Q: What is the target?

A: A phage tail assembly protein, or possibly one domain of it.

Target: MNPMQPDPAANDSQADASAAAAIAAPDHDDPATHTLDTPLVRGNQTITSITLRKPKSGELRGVSLSDLVSLDVVALSKVLPRISSPMLTEADVAAIDPADLVQLGGIFAGFLMPKAVKSRLASQTA

Q: The starting binder is this nanobody: EVQLVESGGGTVQPGGSLRLSCEVSGTGLVPLTTGWDRQAPGKQRELVATILASGIKVYADSVKGRFAISRDKDKNTVYLEMNNLKPEDTAVYYCDVHGLRESDYSSHSSWGQGTQVTVSS

A model of the two together, with the target as the first chain:
Amino acid sequence: MNPMQPDPAANDSQADASAAAAIAAPDHDDPATHTLDTPLVRGNQTITSITLRKPKSGELRGVSLSDLVSLDVVALSKVLPRISSPMLTEADVAAIDPADLVQLGGIFAGFLMPKAVKSRLASQTA
Amino acid sequence: EVQLVESGGGTVQPGGSLRLSCEVSGTGLVPLTTGWDRQAPGKQRELVATILASGIKVYADSVKGRFAISRDKDKNTVYLEMNNLKPEDTAVYYCDVHGLRESDYSSHSSWGQGTQVTVSS
């Protein structure tokens, strides 16, 4: 049972027949889903991953276009709640680790980029 | 309406260098990417280099290490420094911008008229 213990410093040597349970998690990579390096805790809920969808143009209203295309943190804090699953608040976005926020910003930017640019960017980061 | 003016093309020998410029002017589009495509005779238009609003630079494999894209925000100008030019680089080079239209928050692309680069011995 090496469960949802992502802590790399934690050495969990429990009875480990449950390592076979790791096969129960389907290995599906969704490029619009980011697994948080630092899980977000709110109330009794711990959020370990966030999925973003492509925004509709109305969901960009009230946010500076210059700030959005520059991936400004304040602008992301206003848009990410509108397109995230689970649904985030602006306060939740403010509590996200900066490294995770950068990854979410990258996913968001991918929705706005031309396909040719996105394709070449992916091949450059190998 | 966004307007793009390319300059800096010309004829050079193999191994030579050129610097292309693209001045971006007009209203109604907030650029997400600005960069350069090229089209050689009888070939499809291909992305050469682009710079994102974030400053991230993206290059075609065939030009990596030889071309450098840069941006001067004060002049609203994007540059492509082309070094160690090869005959294969002969093409019309187009400045290309993609962004969000301010009036309707939708994606839009604009292209310049192009500037000819010829690499011949």
């Amino acid at each position: 049972m090496n469960p949802m213990q992502p802590d790399p410093a934690a050495n969990d040597s429990q009875a480990d027949a449950s390592a076979a349970a790791a096969i129960a998690a389907p290995d599906h990579d969704d490029p619009a889903t980011h697994t948080l390096d630092t899980p977000l805790v709110r109330g009794n809920q711990t959020i370990t991953s966030i999925t973003l969808r492509k925004p509709k143009s109305g969901e960009l209203r009230g946010v500076s276009l210059s700030d959005l295309v520059s991936l400004d943190v304040v602008a992301l804090s206003k848009v990410l709640p509108r397109i995230s699953s689970p649904m985030l608040t602006e306060a939740d976005v403010a509590a996200i680790d900066p490294a995770d926020l950068v990854q979410l910003g990258g996913i968001f930017a991918g929705f706005l980029m031309p396909k040719a640019v996105k394709s070449r960017l992916a091949s450059q980061t190998a | 309406e966004v307007q793009l003016v390319e300059s800096g093309g010309g004829t050079v020998q193999p191994g030579g260098s050129l610097r292309l410029s693209c001045e971006v002017s007009g209203t109604g589009l907030v650029p997400l990417t600005t960069g350069w495509d090229r089209q050689a005779p009888g070939k499809q238009r291909e992305l050469v280099a682009t710079i994102l609003a974030s400053g991230i630079k993206v290059y075609a494999d065939s030009v990596k290490g030889r071309f450098a894209i840069s941006r001067d925000k004060d002049k609203n100008t994007v540059y492509l420094e082309m070094n160690n030019l090869k005959p294969e680089d002969t093409a019309v080079y187009y400045c290309d911008v993609h962004g969000l239209r301010e009036s309707d928050y939708s994606s839009h692309s604009s292209w310049g008229q192009g500037t000819q680069v010829t690499v011949s011995s």

Where does it sit?

A: Numbering each chain sequentially, it covers two largely hydrophobic stretches of the target, Ser57 to Val69 and Leu112 to Gln124. All structures and binding effects here are computed predictions, not measurements.

Q: Suppose the binder gains Leu32Arg+Tyr105Ser. What happens to binding?

A: It probably weakens greatly, and no reliable pose emerges. Arginine brings charge where Leu32 meets the target's Val69 and Leu112, while serine gives up a ring lying against Leu60, Arg61 and Leu65. Either could be responsible.

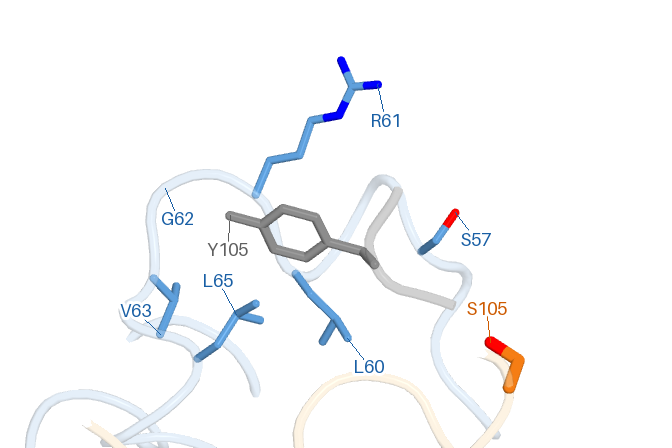
Tyr105Ser near the target's Leu60, Arg61 and Leu65, with the old side chain gray, the new orange and target residues blue. In every panel, a dashed line is a polar contact in that particular model; the text goes by what most predictions agree on, which may be fewer bonds.

Q: Does Tyr59Gln retain less predicted affinity than the incumbent, the best design so far?

A: No, about the same, so it is not kept. The backbone hydrogen bond to the target's Gln124 fades, but the pose shifts and binder Asp96 forms a salt bridge with target Arg120, perhaps compensating.

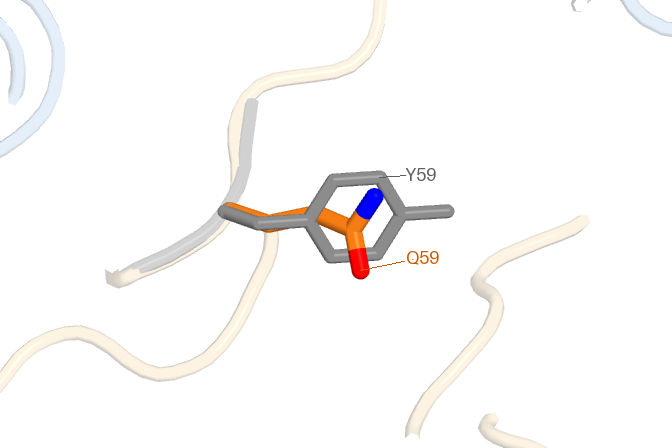
Tyr59Gln, with no target residue close enough to draw.

Q: Would Thr33Arg+Tyr59Leu+Tyr105Trp compromise the binder's hold?

A: Likely yes, severely, leaving no dependable pose. Thr33 rests on the target's Val117, a plausibly poor neighbor for a long, charged arginine, but the three mutations cannot be separated.

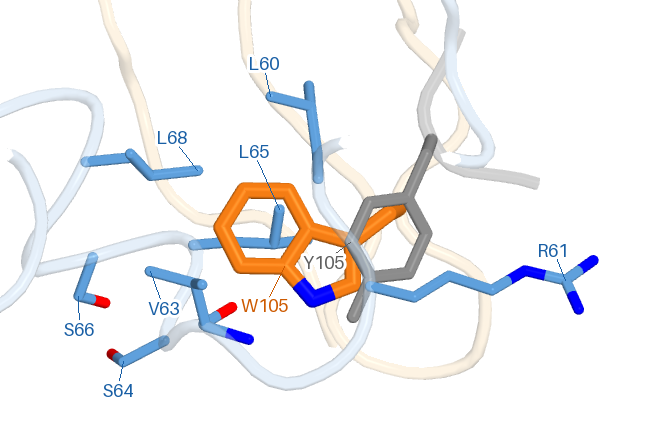
Tyr105Trp near the target's Leu60, Arg61 and Leu65.

Q: What happens to binding with Leu100Phe?

A: Probably little change, so the incumbent stays. The ring reaches beyond the target's Leu65 to Val69 and Leu112, but binder Tyr105 slips off Ser57 and Arg61, which may cancel the gain.

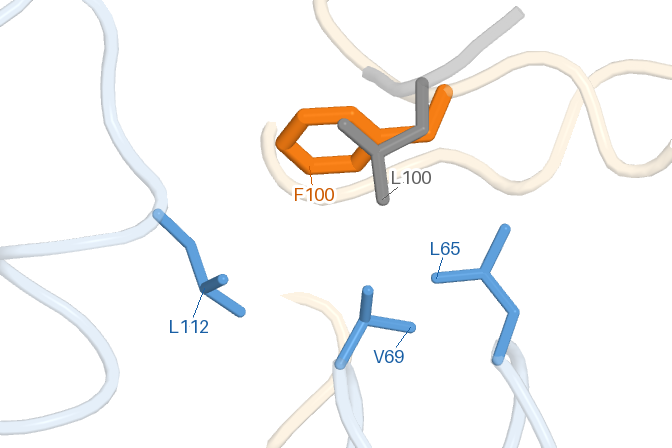
Leu100Phe with the target's Leu65, Val69 and Leu112.

Q: Is Lys57Thr predicted to retain less affinity?

A: No, it holds more and becomes the incumbent. Lys57 only grazes the target's Gln124, whereas Thr57 makes a backbone hydrogen bond to it. The shorter side chain may let the backbone settle closer.

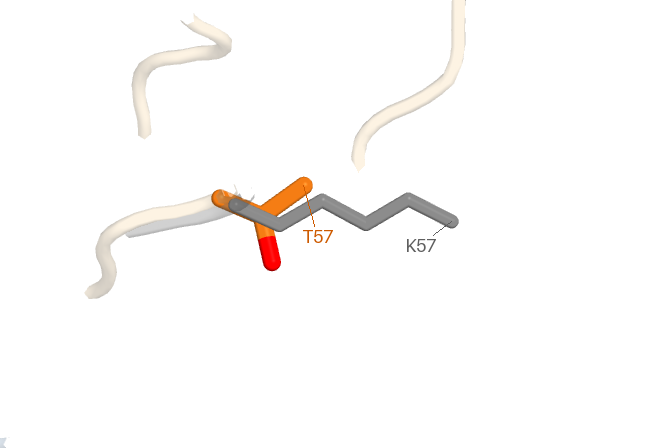
Lys57Thr, with no target residue within drawing range.

Q: Would Leu32Ile+Tyr59Gln+Tyr105Thr loosen the hold?

A: Unlikely; it probably tightens, and all three carry forward. Ile32 stays on the target's Val69 and Leu112, and Gln59 keeps the bond to Gln124. Thr105 still meets Leu60, Arg61 and Leu65, but hydrogen-bonds to the backbone of Ser57 instead of Val63. Binder Leu100 also reaches Leu60. The fit may be snugger, though no single mutation can take credit.

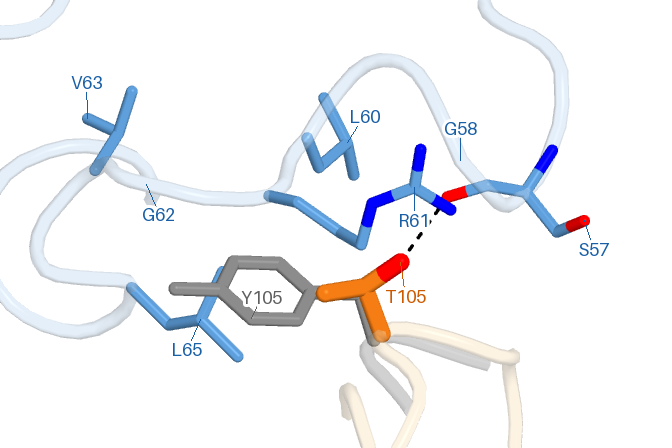
Tyr105Thr with the target's Ser57, Leu60, Arg61 and Leu65.

Q: Suppose Leu29Phe is introduced. How does binding respond?

A: Probably hardly at all, and it is dropped. Neither side chain touches the target consistently.

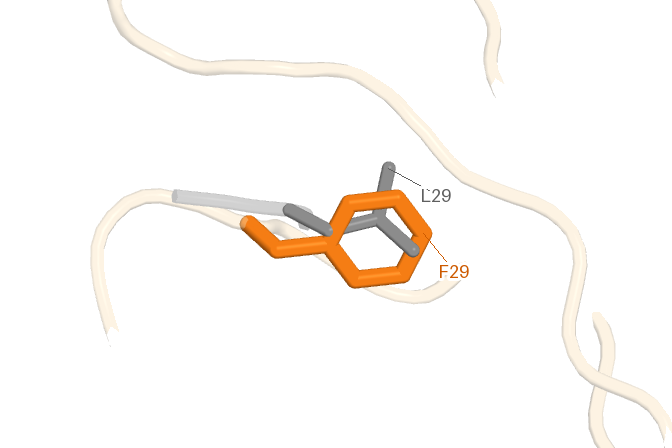
Leu29Phe, with no target residue near enough to show.

Q: Does Thr33Glu+Ala53Met+Ile56Phe retain less predicted affinity?

A: Yes, far less, with no trustworthy pose. Charge arrives beside the target's Val117, and bulk beside Val69 and Leu121. A poorly solvated glutamate or crowding could explain it.

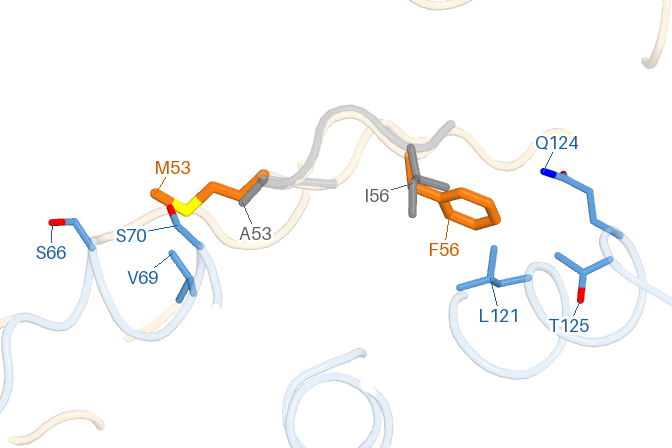
Ala53Met+Ile56Phe near the target's Val69, Ser70 and Leu121.

Q: Would Val30Phe+Ile32Leu compromise the hold?

A: Likely yes, badly; the pose becomes uncertain. Leu32 is tolerated in earlier designs, so suspicion falls on Phe30, perhaps too large for valine's place against the target's Leu65, Ser66 and Val69.

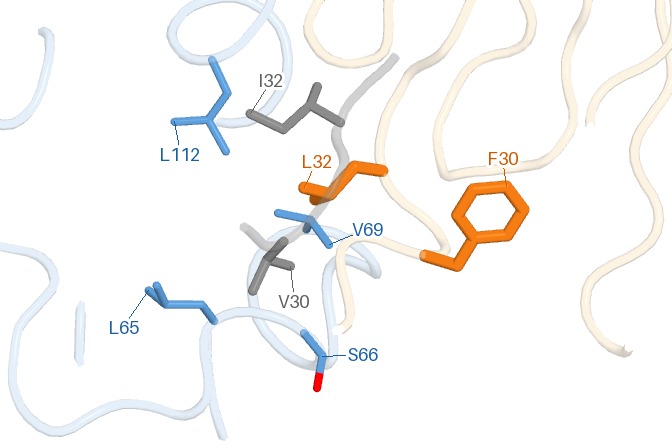
Val30Phe+Ile32Leu near the target's Leu65, Ser66, Val69 and Leu112.

Q: What does Thr57Asn+Leu100Glu do to binding?

A: It probably weakens sharply, with no convincing pose. Leu100 lies against the target's Leu60 and Leu65, where a carboxylate would be costly to bury. Asn57 might also disturb the bond to Gln124.

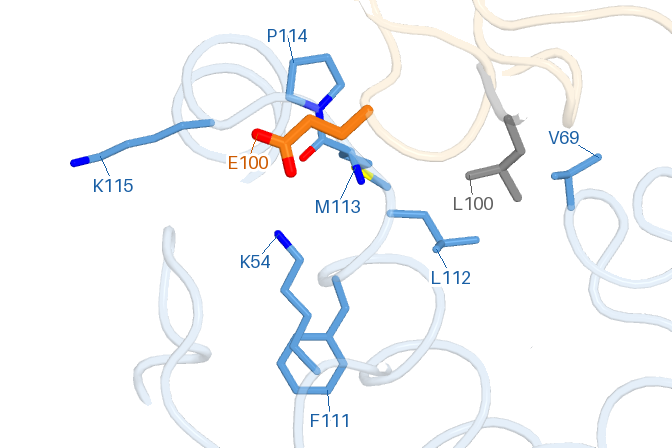
Leu100Glu near the target's Val69, Leu112 and Pro114.

Q: Is predicted affinity lower with Val30His+Ala53Trp+His98Phe?

A: Yes, much lower. Trp53 spreads from the target's Val69 onto Ser70, Leu71, Ala109 and Met113, and Phe98 adds Met113 to Pro114. Yet His30 loses Val69 and the pose shifts. The extra contacts may come at the expense of fit.

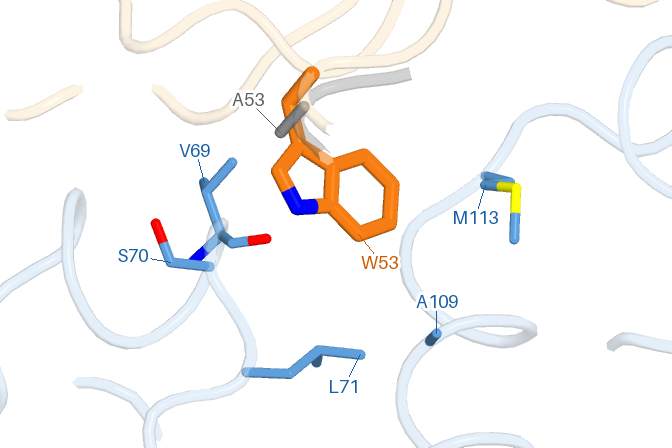
Ala53Trp with the target's Val69, Ser70, Leu71 and Met113.

Q: Would Ala53Gly+Ile56Trp weaken the hold?

A: Likely yes. Glycine lacks the methyl that rests on the target's Val69, and Trp56 merely swaps a glancing contact with Leu121 for one with Gly106. Packing seems lost with little in return.

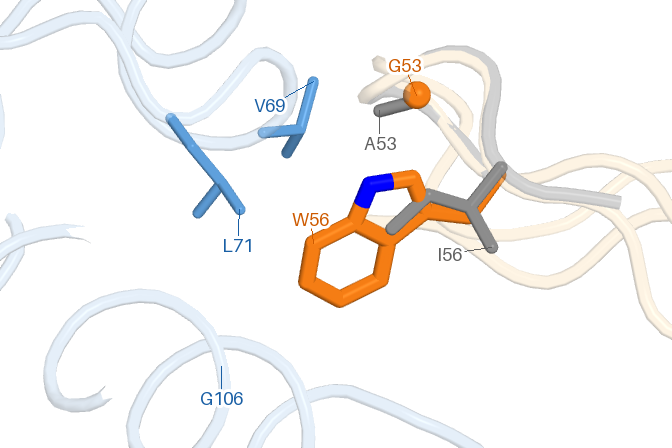
Ala53Gly+Ile56Trp with the target's Val69, Leu71 and Gly106.

Q: Suppose His98Thr+Leu100Met goes in. What becomes of binding?

A: It probably weakens greatly. The binder adopts a different pose, with Thr98 on the target's Val117 instead of Pro114, and Met100 keeping Leu65 but losing Leu60. The original pair may help position CDR3.

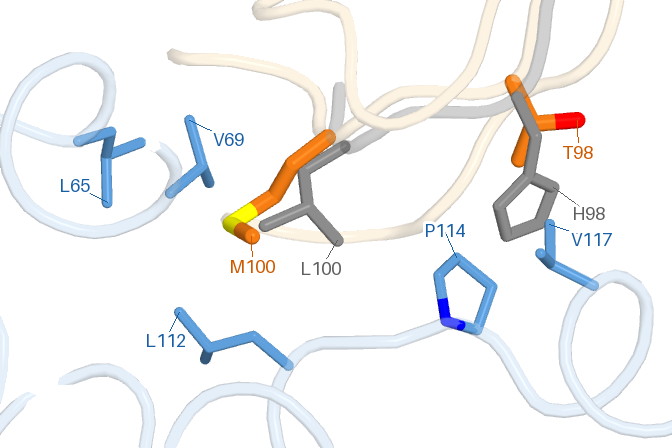
His98Thr+Leu100Met with the target's Leu65, Pro114 and Val117.

Q: Does Ile56Phe+Glu102Gly+Asp104Asn retain less predicted affinity?

A: Yes, far less, and no clear pose forms. The original residues only brush the target's Leu121, Leu65 and Ser57, respectively, so contacts don't explain the loss. Glycine might loosen CDR3.

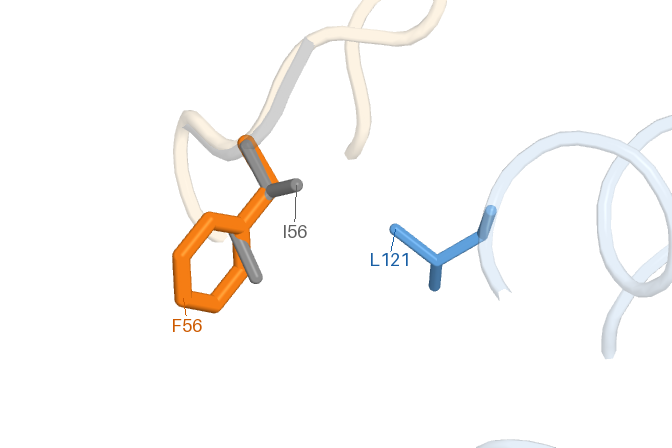
Ile56Phe near the target's Leu121.

Q: Would Ser54Thr+Ser103Val compromise the hold?

A: Unlikely; it probably tightens, making this the incumbent. Neither serine has a steady contact, whereas Thr54 nestles against the target's Ser70 and Leu71, and Val103 skims Arg61. Threonine's added methyl is a plausible contributor, though this step doesn't isolate it.

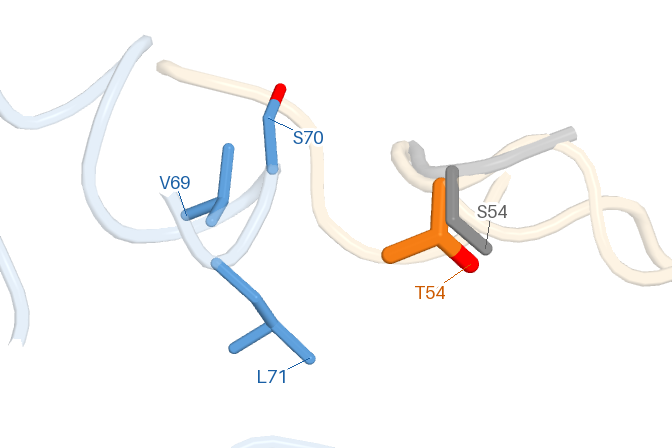
Ser54Thr with the target's Val69, Ser70 and Leu71.

Q: What happens to binding with Thr33Asp+Thr54Ile+Asp104Glu?

A: It probably falls steeply, with no credible pose. Asp33 puts charge near the target's nonpolar Met113, Pro114 and Val117. Ile54 could also crowd Ser70 and Leu71, while Glu104 lengthens a residue only lightly touching Ser57 and Arg61.

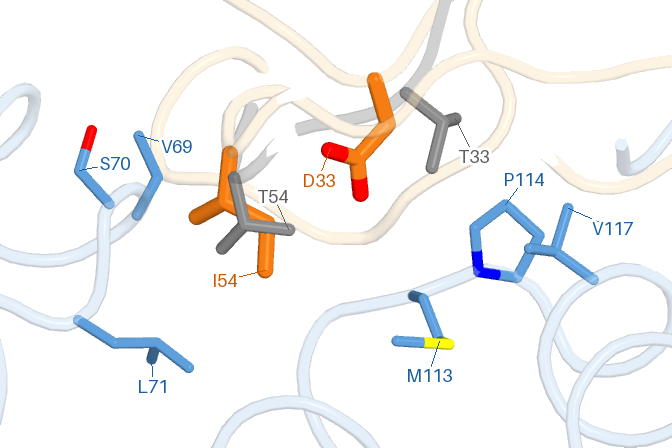
Thr33Asp+Thr54Ile near the target's Ser70, Leu71, Met113 and Val117.

Q: Is Ala53Met+Asp104Ser+Ser109Asp predicted to retain less affinity?

A: Yes, much less. Met53 adds the target's Met113 to Val69, but as the pose shifts, binder Thr54 leaves Ser70 and Leu71, and Gln59 loses a backbone bond to Arg120. Ser104 drops its faint Arg61 contact, and Asp109 has no steady partner. Methionine may wedge CDR2 out of place.

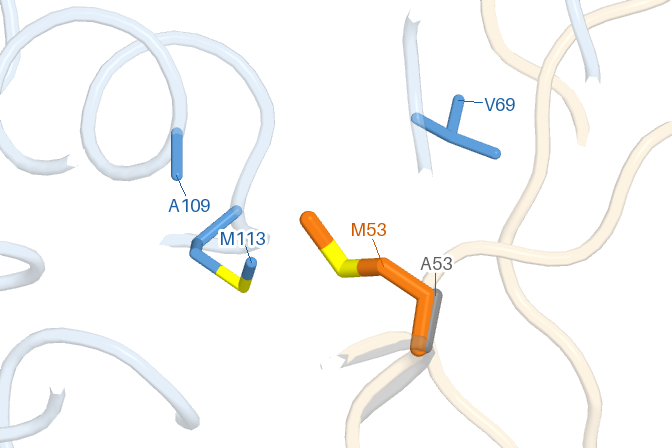
Ala53Met with the target's Val69, Ala109 and Met113.

Q: Which design is best overall?

A: The one carrying Leu32Ile+Ser54Thr+Lys57Thr+Tyr59Gln+Ser103Val+Tyr105Thr. It is predicted to bind far better than the start, with a confidently modelled interface.

Final design: EVQLVESGGGTVQPGGSLRLSCEVSGTGLVPITTGWDRQAPGKQRELVATILATGITVQADSVKGRFAISRDKDKNTVYLEMNNLKPEDTAVYYCDVHGLREVDTSSHSSWGQGTQVTVSS

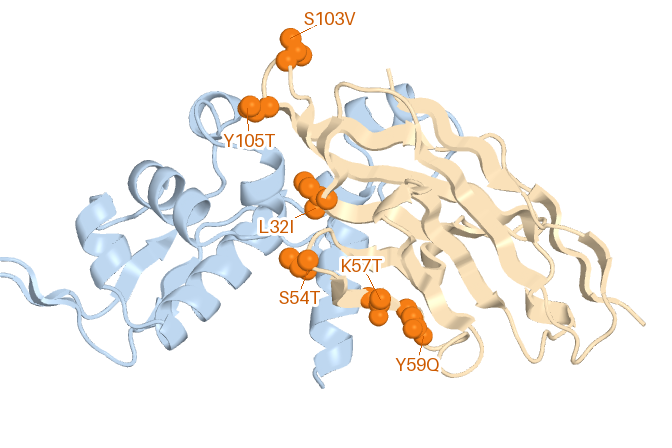
The final complex, with the target pale blue, the binder pale orange and side chains that differ from the start as orange spheres.

Q: What does this target want from a binder?

A: The predictions favor compact nonpolar side chains at the center: binder Val30, Ile32, Ala53 and Leu100 over the target's Leu60, Leu65, Val69 and Leu112, with His98 against Met113 and Pro114. Phenylalanine at 100 is tolerated without gain.

Around these, they favor modest polar residues. Binder Thr54 meets Ser70 and Leu71, and Thr105 bonds to the backbone of Ser57. Thr57 and Gln59 offer backbone bonds to Gln124, while binder Asp61 pairs with target Arg120.

They disfavor charge at binder positions 32, 33 and 100, and extra bulk at 30, 53 and 56, though these warnings all rest on combined mutations.